Designing a nanobody against trigger factor

The target is the FKBP-type PPIase domain of trigger factor from Rhodospirillum rubrum.

Target sequence: GDLVVIDFIGKLDGEAFEGGSAEAYDLELGSNSFIPGFEDQLIGATAGEARTVTVSFPEDYPAAHLAGKETVFDVTVKEVKQAVVP

Starting nanobody, numbered sequentially along the chain: QVQLVESGGGLVQPRGSLRLSCAASGFIDDIDYMSWYRQAPGKEREMVSTIDMSGGSTNYSDSVKGRFTISRDNAKNTVYLHMNSLKPEDTAVYYCNAKSSIRWPWGQGTQVTVSS

Folding the sequences together gives this model.
Amino acid sequence: GDLVVIDFIGKLDGEAFEGGSAEAYDLELGSNSFIPGFEDQLIGATAGEARTVTVSFPEDYPAAHLAGKETVFDVTVKEVKQAVVP
Amino acid sequence: QVQLVESGGGLVQPRGSLRLSCAASGFIDDIDYMSWYRQAPGKEREMVSTIDMSGGSTNYSDSVKGRFTISRDNAKNTVYLHMNSLKPEDTAVYYCNAKSSIRWPWGQGTQVTVSS
Repeated sequence: GDLVVIDFIGKLDGEAFEGGSAEAYDLELGSNSFIPGFEDQLIGATAGEARTVTVSFPEDYPAAHLAGKETVFDVTVKEVKQAVVP
Repeated sequence: QVQLVESGGGLVQPRGSLRLSCAASGFIDDIDYMSWYRQAPGKEREMVSTIDMSGGSTNYSDSVKGRFTISRDNAKNTVYLHMNSLKPEDTAVYYCNAKSSIRWPWGQGTQVTVSS
């Protein structure tokens, strides 16, 4: 999958939460390294695009204050790089 | 990025024991929880055990309580799953997972097969 460089800010019930934001984060789409559903909502994104990504934490998530909660992320796609295989 | 490498899987007799290892590298000081999951053929992936990386608190699914123990070695950045009293129903691919809020990297999995 493509490599994207993103900024994101995550919110729980409209408030930013710790661990839910990053700047200039390198993410390979399809790497399955984010909460399920996050990467899927960035497929086809282009540089400069803003997207709203909505994901829910599973009910069995170990941190009770997040378990079963819906979170919303304001994502800015800064770069899209095509994967290069040597 | 956090990279996870599992080892220790294999073929074991019923009522036998096995120790799985998960070595973490990269941004490991960002990890809040490390977990073992498993997926048997035809079934959904299920949580087996979780350990809180700061306080060491552990949690287990009902199906493994009393038989499996999760532990960590901070000096080696490694988490273990000590599996005792193994049953054929424990046959599955076992996956290591780390959680830091929305970042949920997975290992490639290690096969555990309990013969009948």

Every structure and outcome here comes from computation, not measurement.

What does K99A, in the binder's CDR3, do to the starting design?

Prediction: Binding is greatly improved. The lysine lay against target Y61; alanine keeps that contact and also meets target P62. Binder Y37, in the framework, now touches target D60 and hydrogen-bonds to its backbone. Removing a long, charged side chain probably lets the binder settle closer to this loop. This design becomes the template, the best so far, on which new mutations are made.

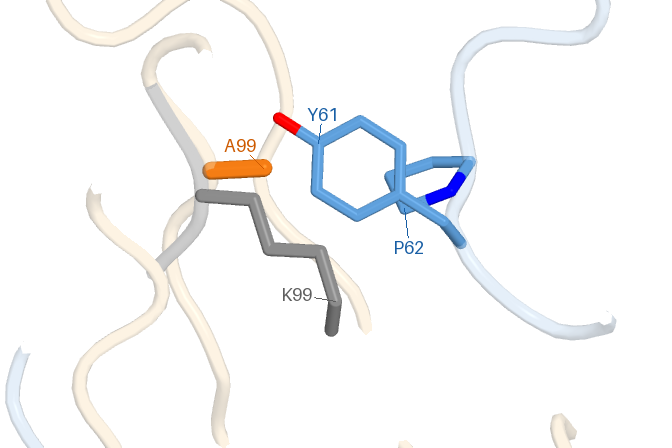
K99A beside target Y61 and P62, with the old side chain gray, the new one orange and target residues blue. These views use one predicted model apiece and draw its polar contacts as dashes; some don't hold up in repeat predictions, and the text doesn't count them.

What happens with S101G/I102P/R103N, further along CDR3?

Prediction: Binding is improved. Glycine gives up the serine's contact and hydrogen bond with target G19 but keeps the backbone hydrogen bond to target Y61. Proline, like isoleucine, sits in the hydrophobic pocket of target F8, F34, I35, F38 and F73, with a backbone bond to I35. Asparagine stays against target F34 and trades packing against Y25 for a hydrogen bond. Glycine and proline may suit the loop's bound shape, though no mutation can be credited alone. All three enter the template.

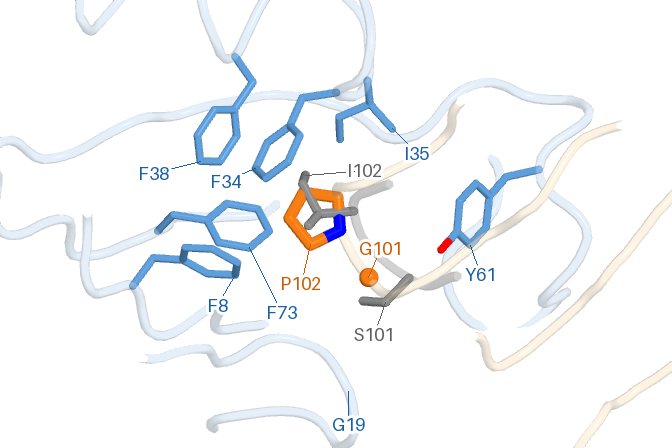
I102P and S101G with target F8, G19, F34, I35, F38, Y61 and F73.

How does Y33V/S35D/N103H fare, changing both CDR1 and CDR3?

Prediction: The set is computed to be strongly unfavorable. Binder Y33 covered target P62 and A63, whereas valine reaches only P62. Position 35 still just grazes P62, and histidine rests against target Y25 and F34 without the asparagine's hydrogen bond. Target D60 loses both binder Y37 and its salt bridge with binder R45, which may account for much of the cost. The template stays.

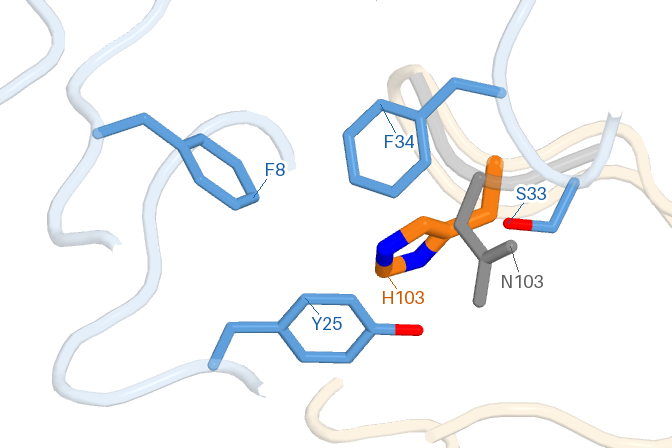
N103H with target F8, Y25, S33 and F34.

What comes of T50E/S100T/P105I, in CDR2 and CDR3?

Prediction: Binding is sharply reduced. Glutamate takes over the threonine's contact with target P62, position 100 remains peripheral, and isoleucine meets target S33 more fully than proline did. Binder P102 no longer packs against target I35. That loss, or a charge beside nonpolar P62, could be responsible. These mutations are dropped.

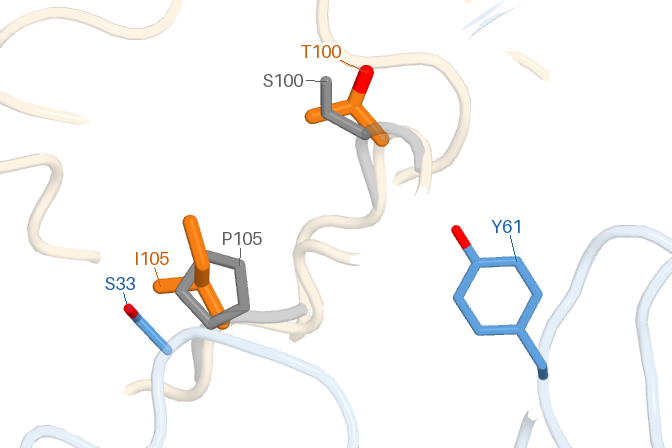
S100T and P105I near target S33 and Y61.

What is the effect of G101P alone?

Prediction: There is a large reduction in binding. Proline gains contact with target F57, Y61 and L66, but the glycine's backbone hydrogen bond to Y61 disappears, and binder N103 makes one instead. Proline has no amide hydrogen and restricts the backbone, so it may force a less suitable loop shape. Glycine stays.

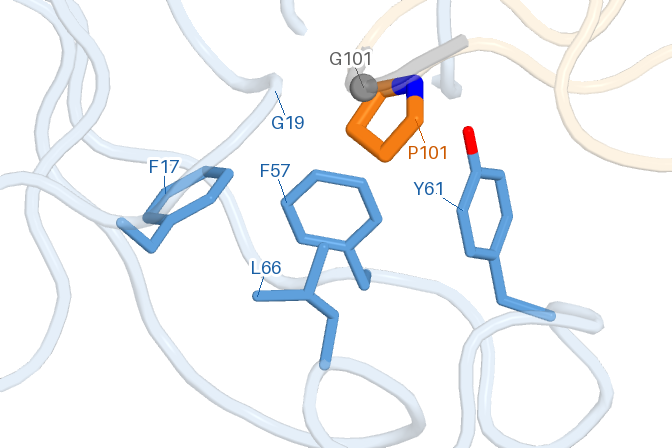
G101P among target F17, G19, F57, Y61 and L66.

Where does D32L/S100T/N103R lead?

Prediction: The combination is computed to be favorable. In CDR1, the aspartate only brushed target G19, while leucine lies against target E18. Removing a negative charge near that glutamate plausibly helps, although it is not tested alone. Position 100 remains peripheral, and the restored arginine lies along target Y25 and F34, replacing a hydrogen bond with packing. Binder W104 gains target P62 and loses P36, while binder A99 loses P62. This becomes the template.

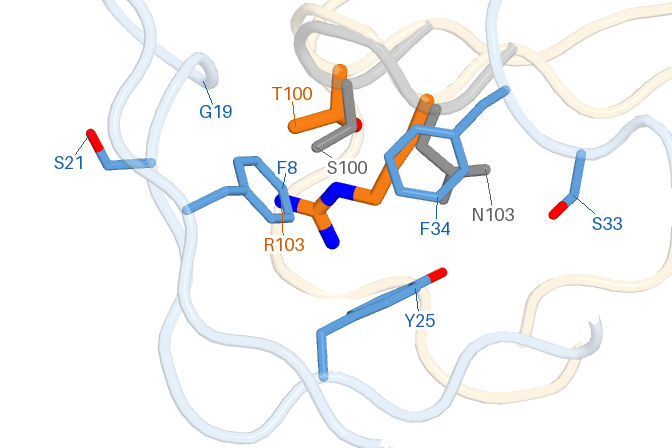
N103R and S100T with target F8, G19, S21, Y25, S33 and F34.

How does the template respond to T50Y/A99K/W104M?

Prediction: Binding is much reduced. Tyrosine keeps the contact with target P62, and lysine touches P62 as well as Y61. Methionine retains the tryptophan's backbone bond to target S33 and its contacts with I35, P58 and Y61, but misses P62. Binder L32 leaves target E18, and binder Y37 leaves target D60. The latter reverses the gain from K99A, suggesting that lysine is part of the problem. None is kept.

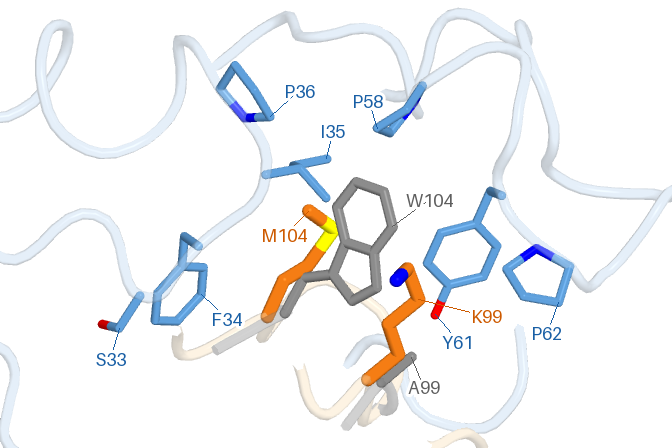
W104M and A99K with target S33, F34, I35, P36, P58, Y61 and P62.

What does P102L do in the hydrophobic pocket?

Prediction: The mutation is computed to be highly unfavorable. Leucine touches the same pocket residues as proline, keeps the backbone bond to target I35 and adds one to target G19. The contacts do not explain the drop; proline's compact ring may fit better or hold the loop steadier. Proline remains.

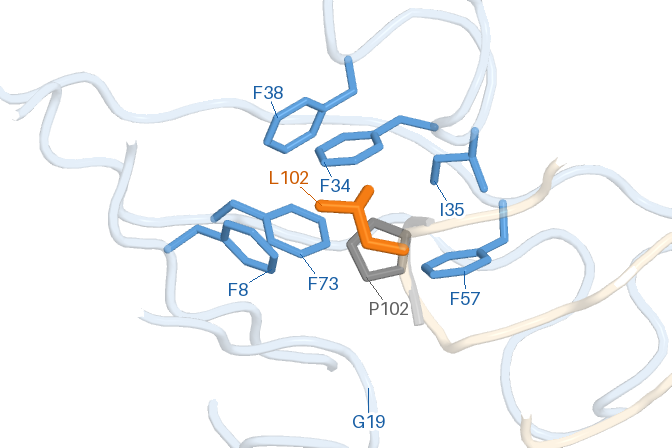
P102L with target F8, G19, F34, I35, F38, F57 and F73.

What follows from L32R/G101D/P105T?

Prediction: Binding is strongly reduced. Arginine only skims target E18, where leucine made firm contact, and position 105 stays marginal to target S33. Aspartate keeps the backbone bond to target Y61, adds a side-chain bond to it, and presses against target F57 and L66. Binder W104 loses target P62. Placing a charge among nonpolar residues may cost more than the new bond returns. The template stands.

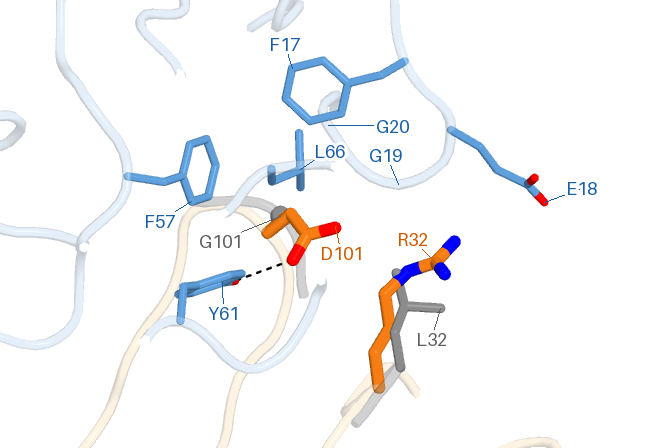
G101D and L32R with target F17, E18, G19, G20, F57, Y61 and L66.

What happens when CDR3 carries G101Q/P102S/R103L?

Prediction: Binding is greatly reduced, and the binder cannot be placed reliably, so its new contacts are unknown. The mutations replace the glycine bonded to target Y61, the proline in the pocket and the arginine against target Y25 and F34. Small, polar serine is probably a poor match for that pocket, but the causes cannot be separated. The set is discarded.

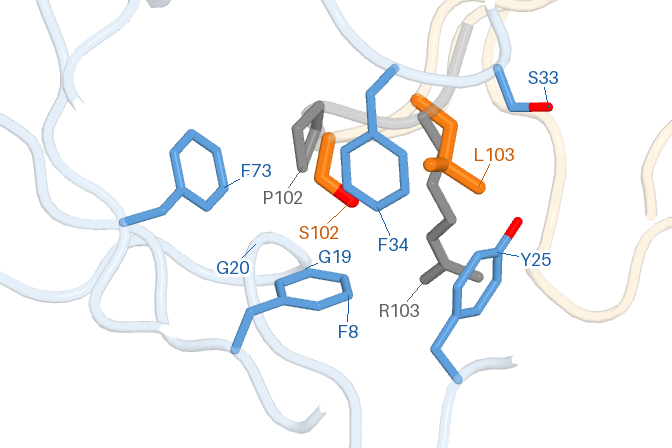
P102S and R103L with target F8, G19, G20, Y25, S33, F34 and F73.

How does Y33E/S35G/A99I turn out?

Prediction: It is computed to be very unfavorable, again with no dependable binding arrangement. In the template, binder Y33, S35 and A99 all face the target stretch from Y61 to A63. Glutamate brings charge to this largely nonpolar patch, and isoleucine adds bulk where alanine serves well; either might disrupt it. The template is retained.

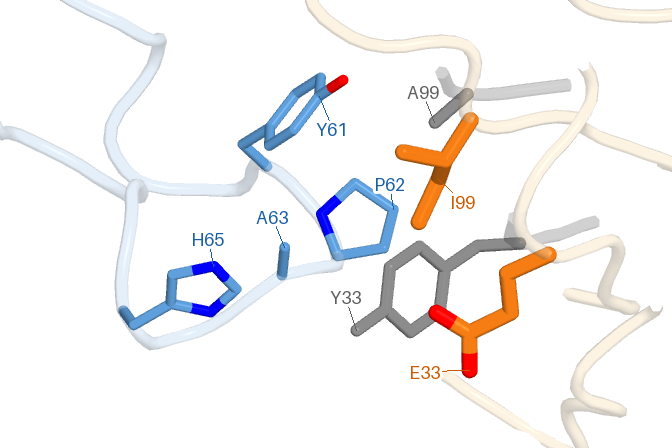
A99I and Y33E with target Y61, P62, A63 and H65.

What about G101S, which restores the starting residue?

Prediction: Binding is markedly reduced. Serine preserves the backbone bond to target Y61, adds a side-chain bond and touches target F57, while binder T50 loses target P62. The contacts alone hardly explain so large a drop. In this loop, even a small side chain may disturb a shape that glycine allows. The result also hints that S101G contributed to the earlier gain. Glycine is kept.

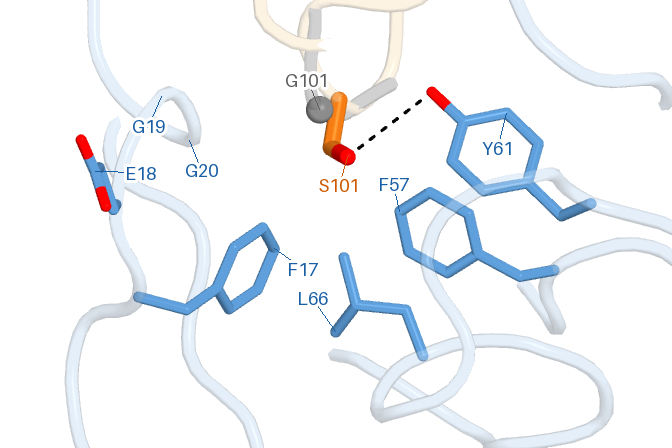
G101S with target F17, E18, G19, G20, F57, Y61 and L66.

What is the result of L32D/G55S/W104Y, one mutation in each CDR?

Prediction: Binding is reduced, though less severely than in the preceding step. Aspartate loses the leucine's contact with target E18, and position 55 makes no lasting contact with either residue. Tyrosine keeps the backbone bond to target S33 and touches I35, P58 and Y61, but not P62. A smaller ring and an acid near E18 are both plausible costs. Nothing carries forward.

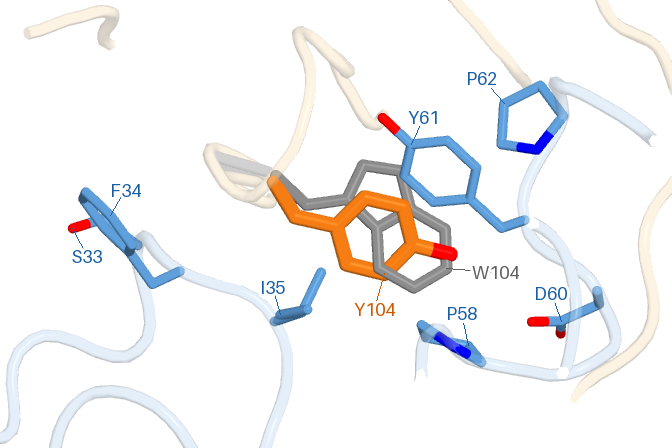
W104Y with target S33, F34, I35, P58, D60, Y61 and P62.

What does Y33S/G101I/P102A do?

Prediction: Binding is heavily reduced, and the binder's position is too uncertain to assign contacts. Serine removes the ring that covered target P62 and A63, alanine offers the pocket less surface than proline, and isoleucine puts a branched side chain at 101. Any of these could contribute. The template stays.

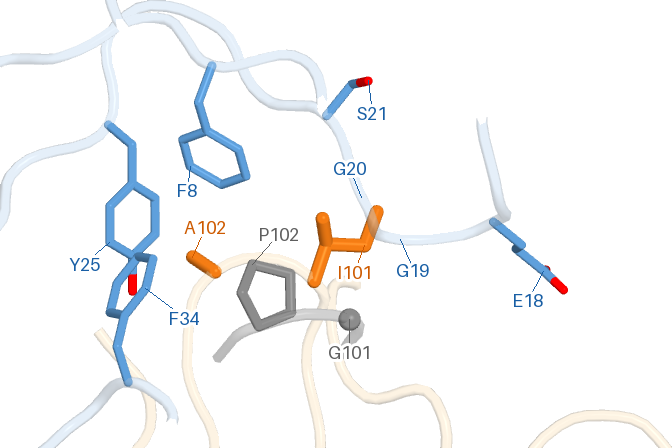
P102A and G101I, laid onto the earlier design's pose, with target F8, E18, G19, G20, S21, Y25 and F34.

How does L32F/Y33L/R103K compare?

Prediction: Binding is essentially unchanged. Phenylalanine keeps the contact with target E18 and adds G19. Leucine covers target P62 and A63 as tyrosine did, and lysine lies against target Y25 and F34 as arginine did. These positions seem to accept substitutes that preserve the packing, although opposing effects could cancel. With no clear gain, the template is kept.

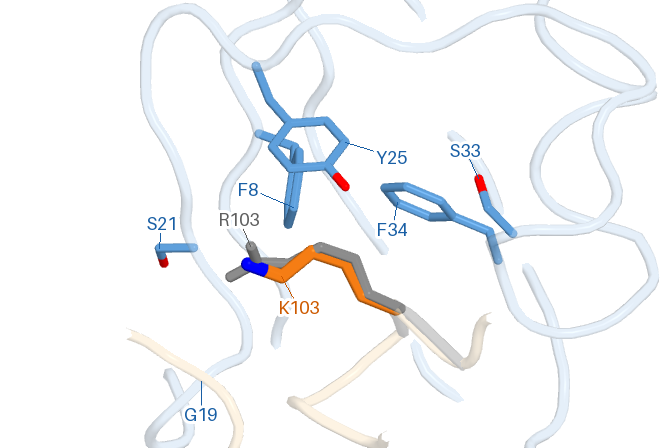
R103K with target F8, G19, S21, Y25, S33 and F34.

What happens with A99F by itself?

Prediction: The change is computed to be strongly unfavorable. Phenylalanine touches target P62 in addition to Y61, and binder Y37 also reaches P62. However, binder Y33 loses target P62 and A63, and binder T50 loses P62. The ring appears to crowd out its neighbors, which, with the lysine result, suggests that size matters here beyond charge. Alanine stays.

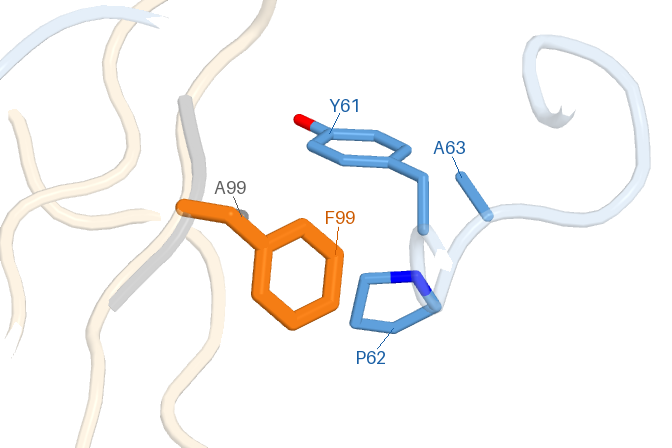
A99F beside target Y61, P62 and A63.

What is the outcome of G101F?

Prediction: Binding is reduced by a wide margin. The ring reaches target F17, G19, F57, Y61, A63, H65 and L66, yet this position's backbone bond to Y61 is lost, and binder R103 makes one instead. Binder L32 also leaves target E18. The added surface apparently fails to repay the disturbance to the loop. The mutation is dropped.

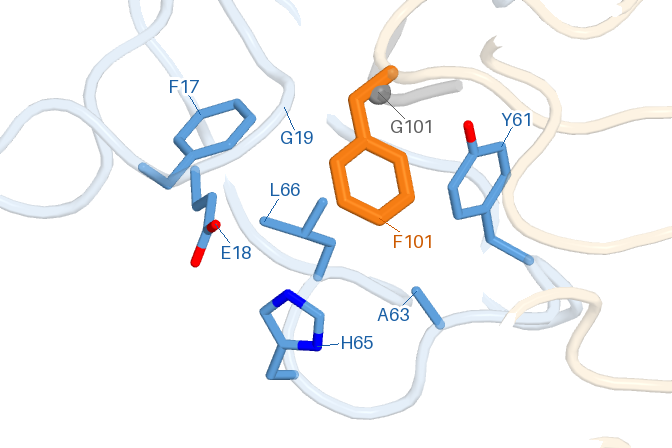
G101F among target F17, E18, G19, Y61, A63, H65 and L66.

How does the template fare with P102E?

Prediction: Binding is greatly reduced. Glutamate keeps the proline's pocket contacts and backbone bond to target I35, and adds target G20. Binder R103 gains hydrogen bonds to the backbone of target G19 and S21, while binder W104 trades target P62 for P36. Burying a carboxylate among phenylalanines is probably costly, and since leucine also fares badly, losing proline's shape may matter too. Proline stays.

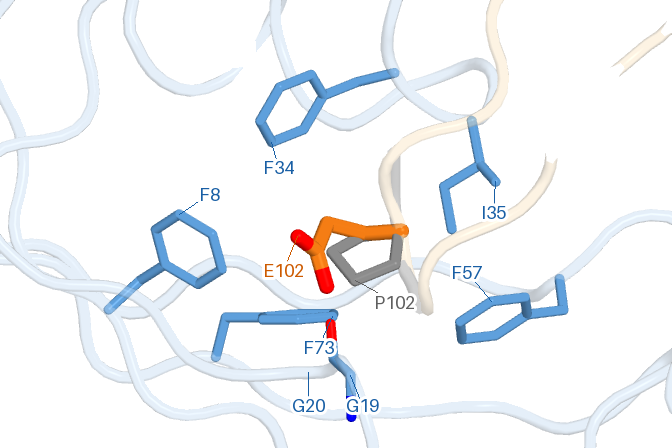
P102E with target F8, G19, G20, F34, I35, F57 and F73.

The best design overall is the template made by the D32L/S100T/N103R step. It differs from the start by D32L/K99A/S100T/S101G/I102P, its modelled interface is confident, and its predicted binding is greatly improved.

Final sequence: QVQLVESGGGLVQPRGSLRLSCAASGFIDDILYMSWYRQAPGKEREMVSTIDMSGGSTNYSDSVKGRFTISRDNAKNTVYLHMNSLKPEDTAVYYCNAATGPRWPWGQGTQVTVSS

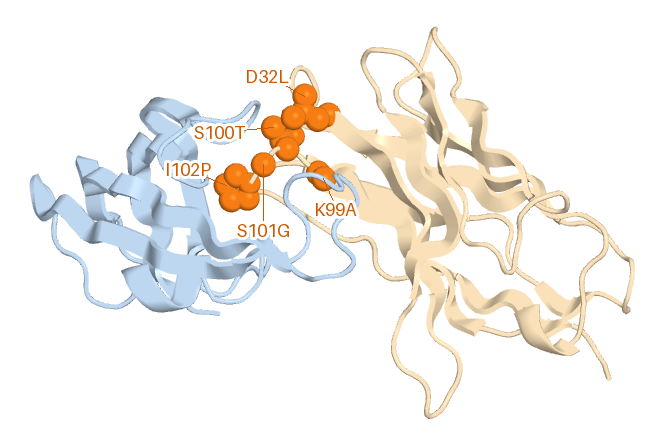
The final complex, with the target pale blue, the binder pale orange and side chains that differ from the start as orange spheres.

For this target, the predictions favor a CDR3 that places proline at binder position 102 in the pocket of target F8, F34, I35, F38 and F73, with glycine at 101 and alanine at 99 next to target Y61. They favor a long side chain at 103, arginine or perhaps lysine, against target Y25 and F34, and tryptophan at 104 across target I35, P58, Y61 and P62, though neither position is tested alone. Backbone hydrogen bonds to target S33, I35 and Y61 anchor the modelled loop.

Around that core, they favor sizeable hydrophobic residues at binder 32, against target E18, and at 33, against target P62 and A63. Binder T50 should keep its contact with P62, and framework Y37 and R45 their hold on target D60. The predictions argue against bulk at 99, any tested replacement for G101, and leucine or a charge at 102, even when these add contacts.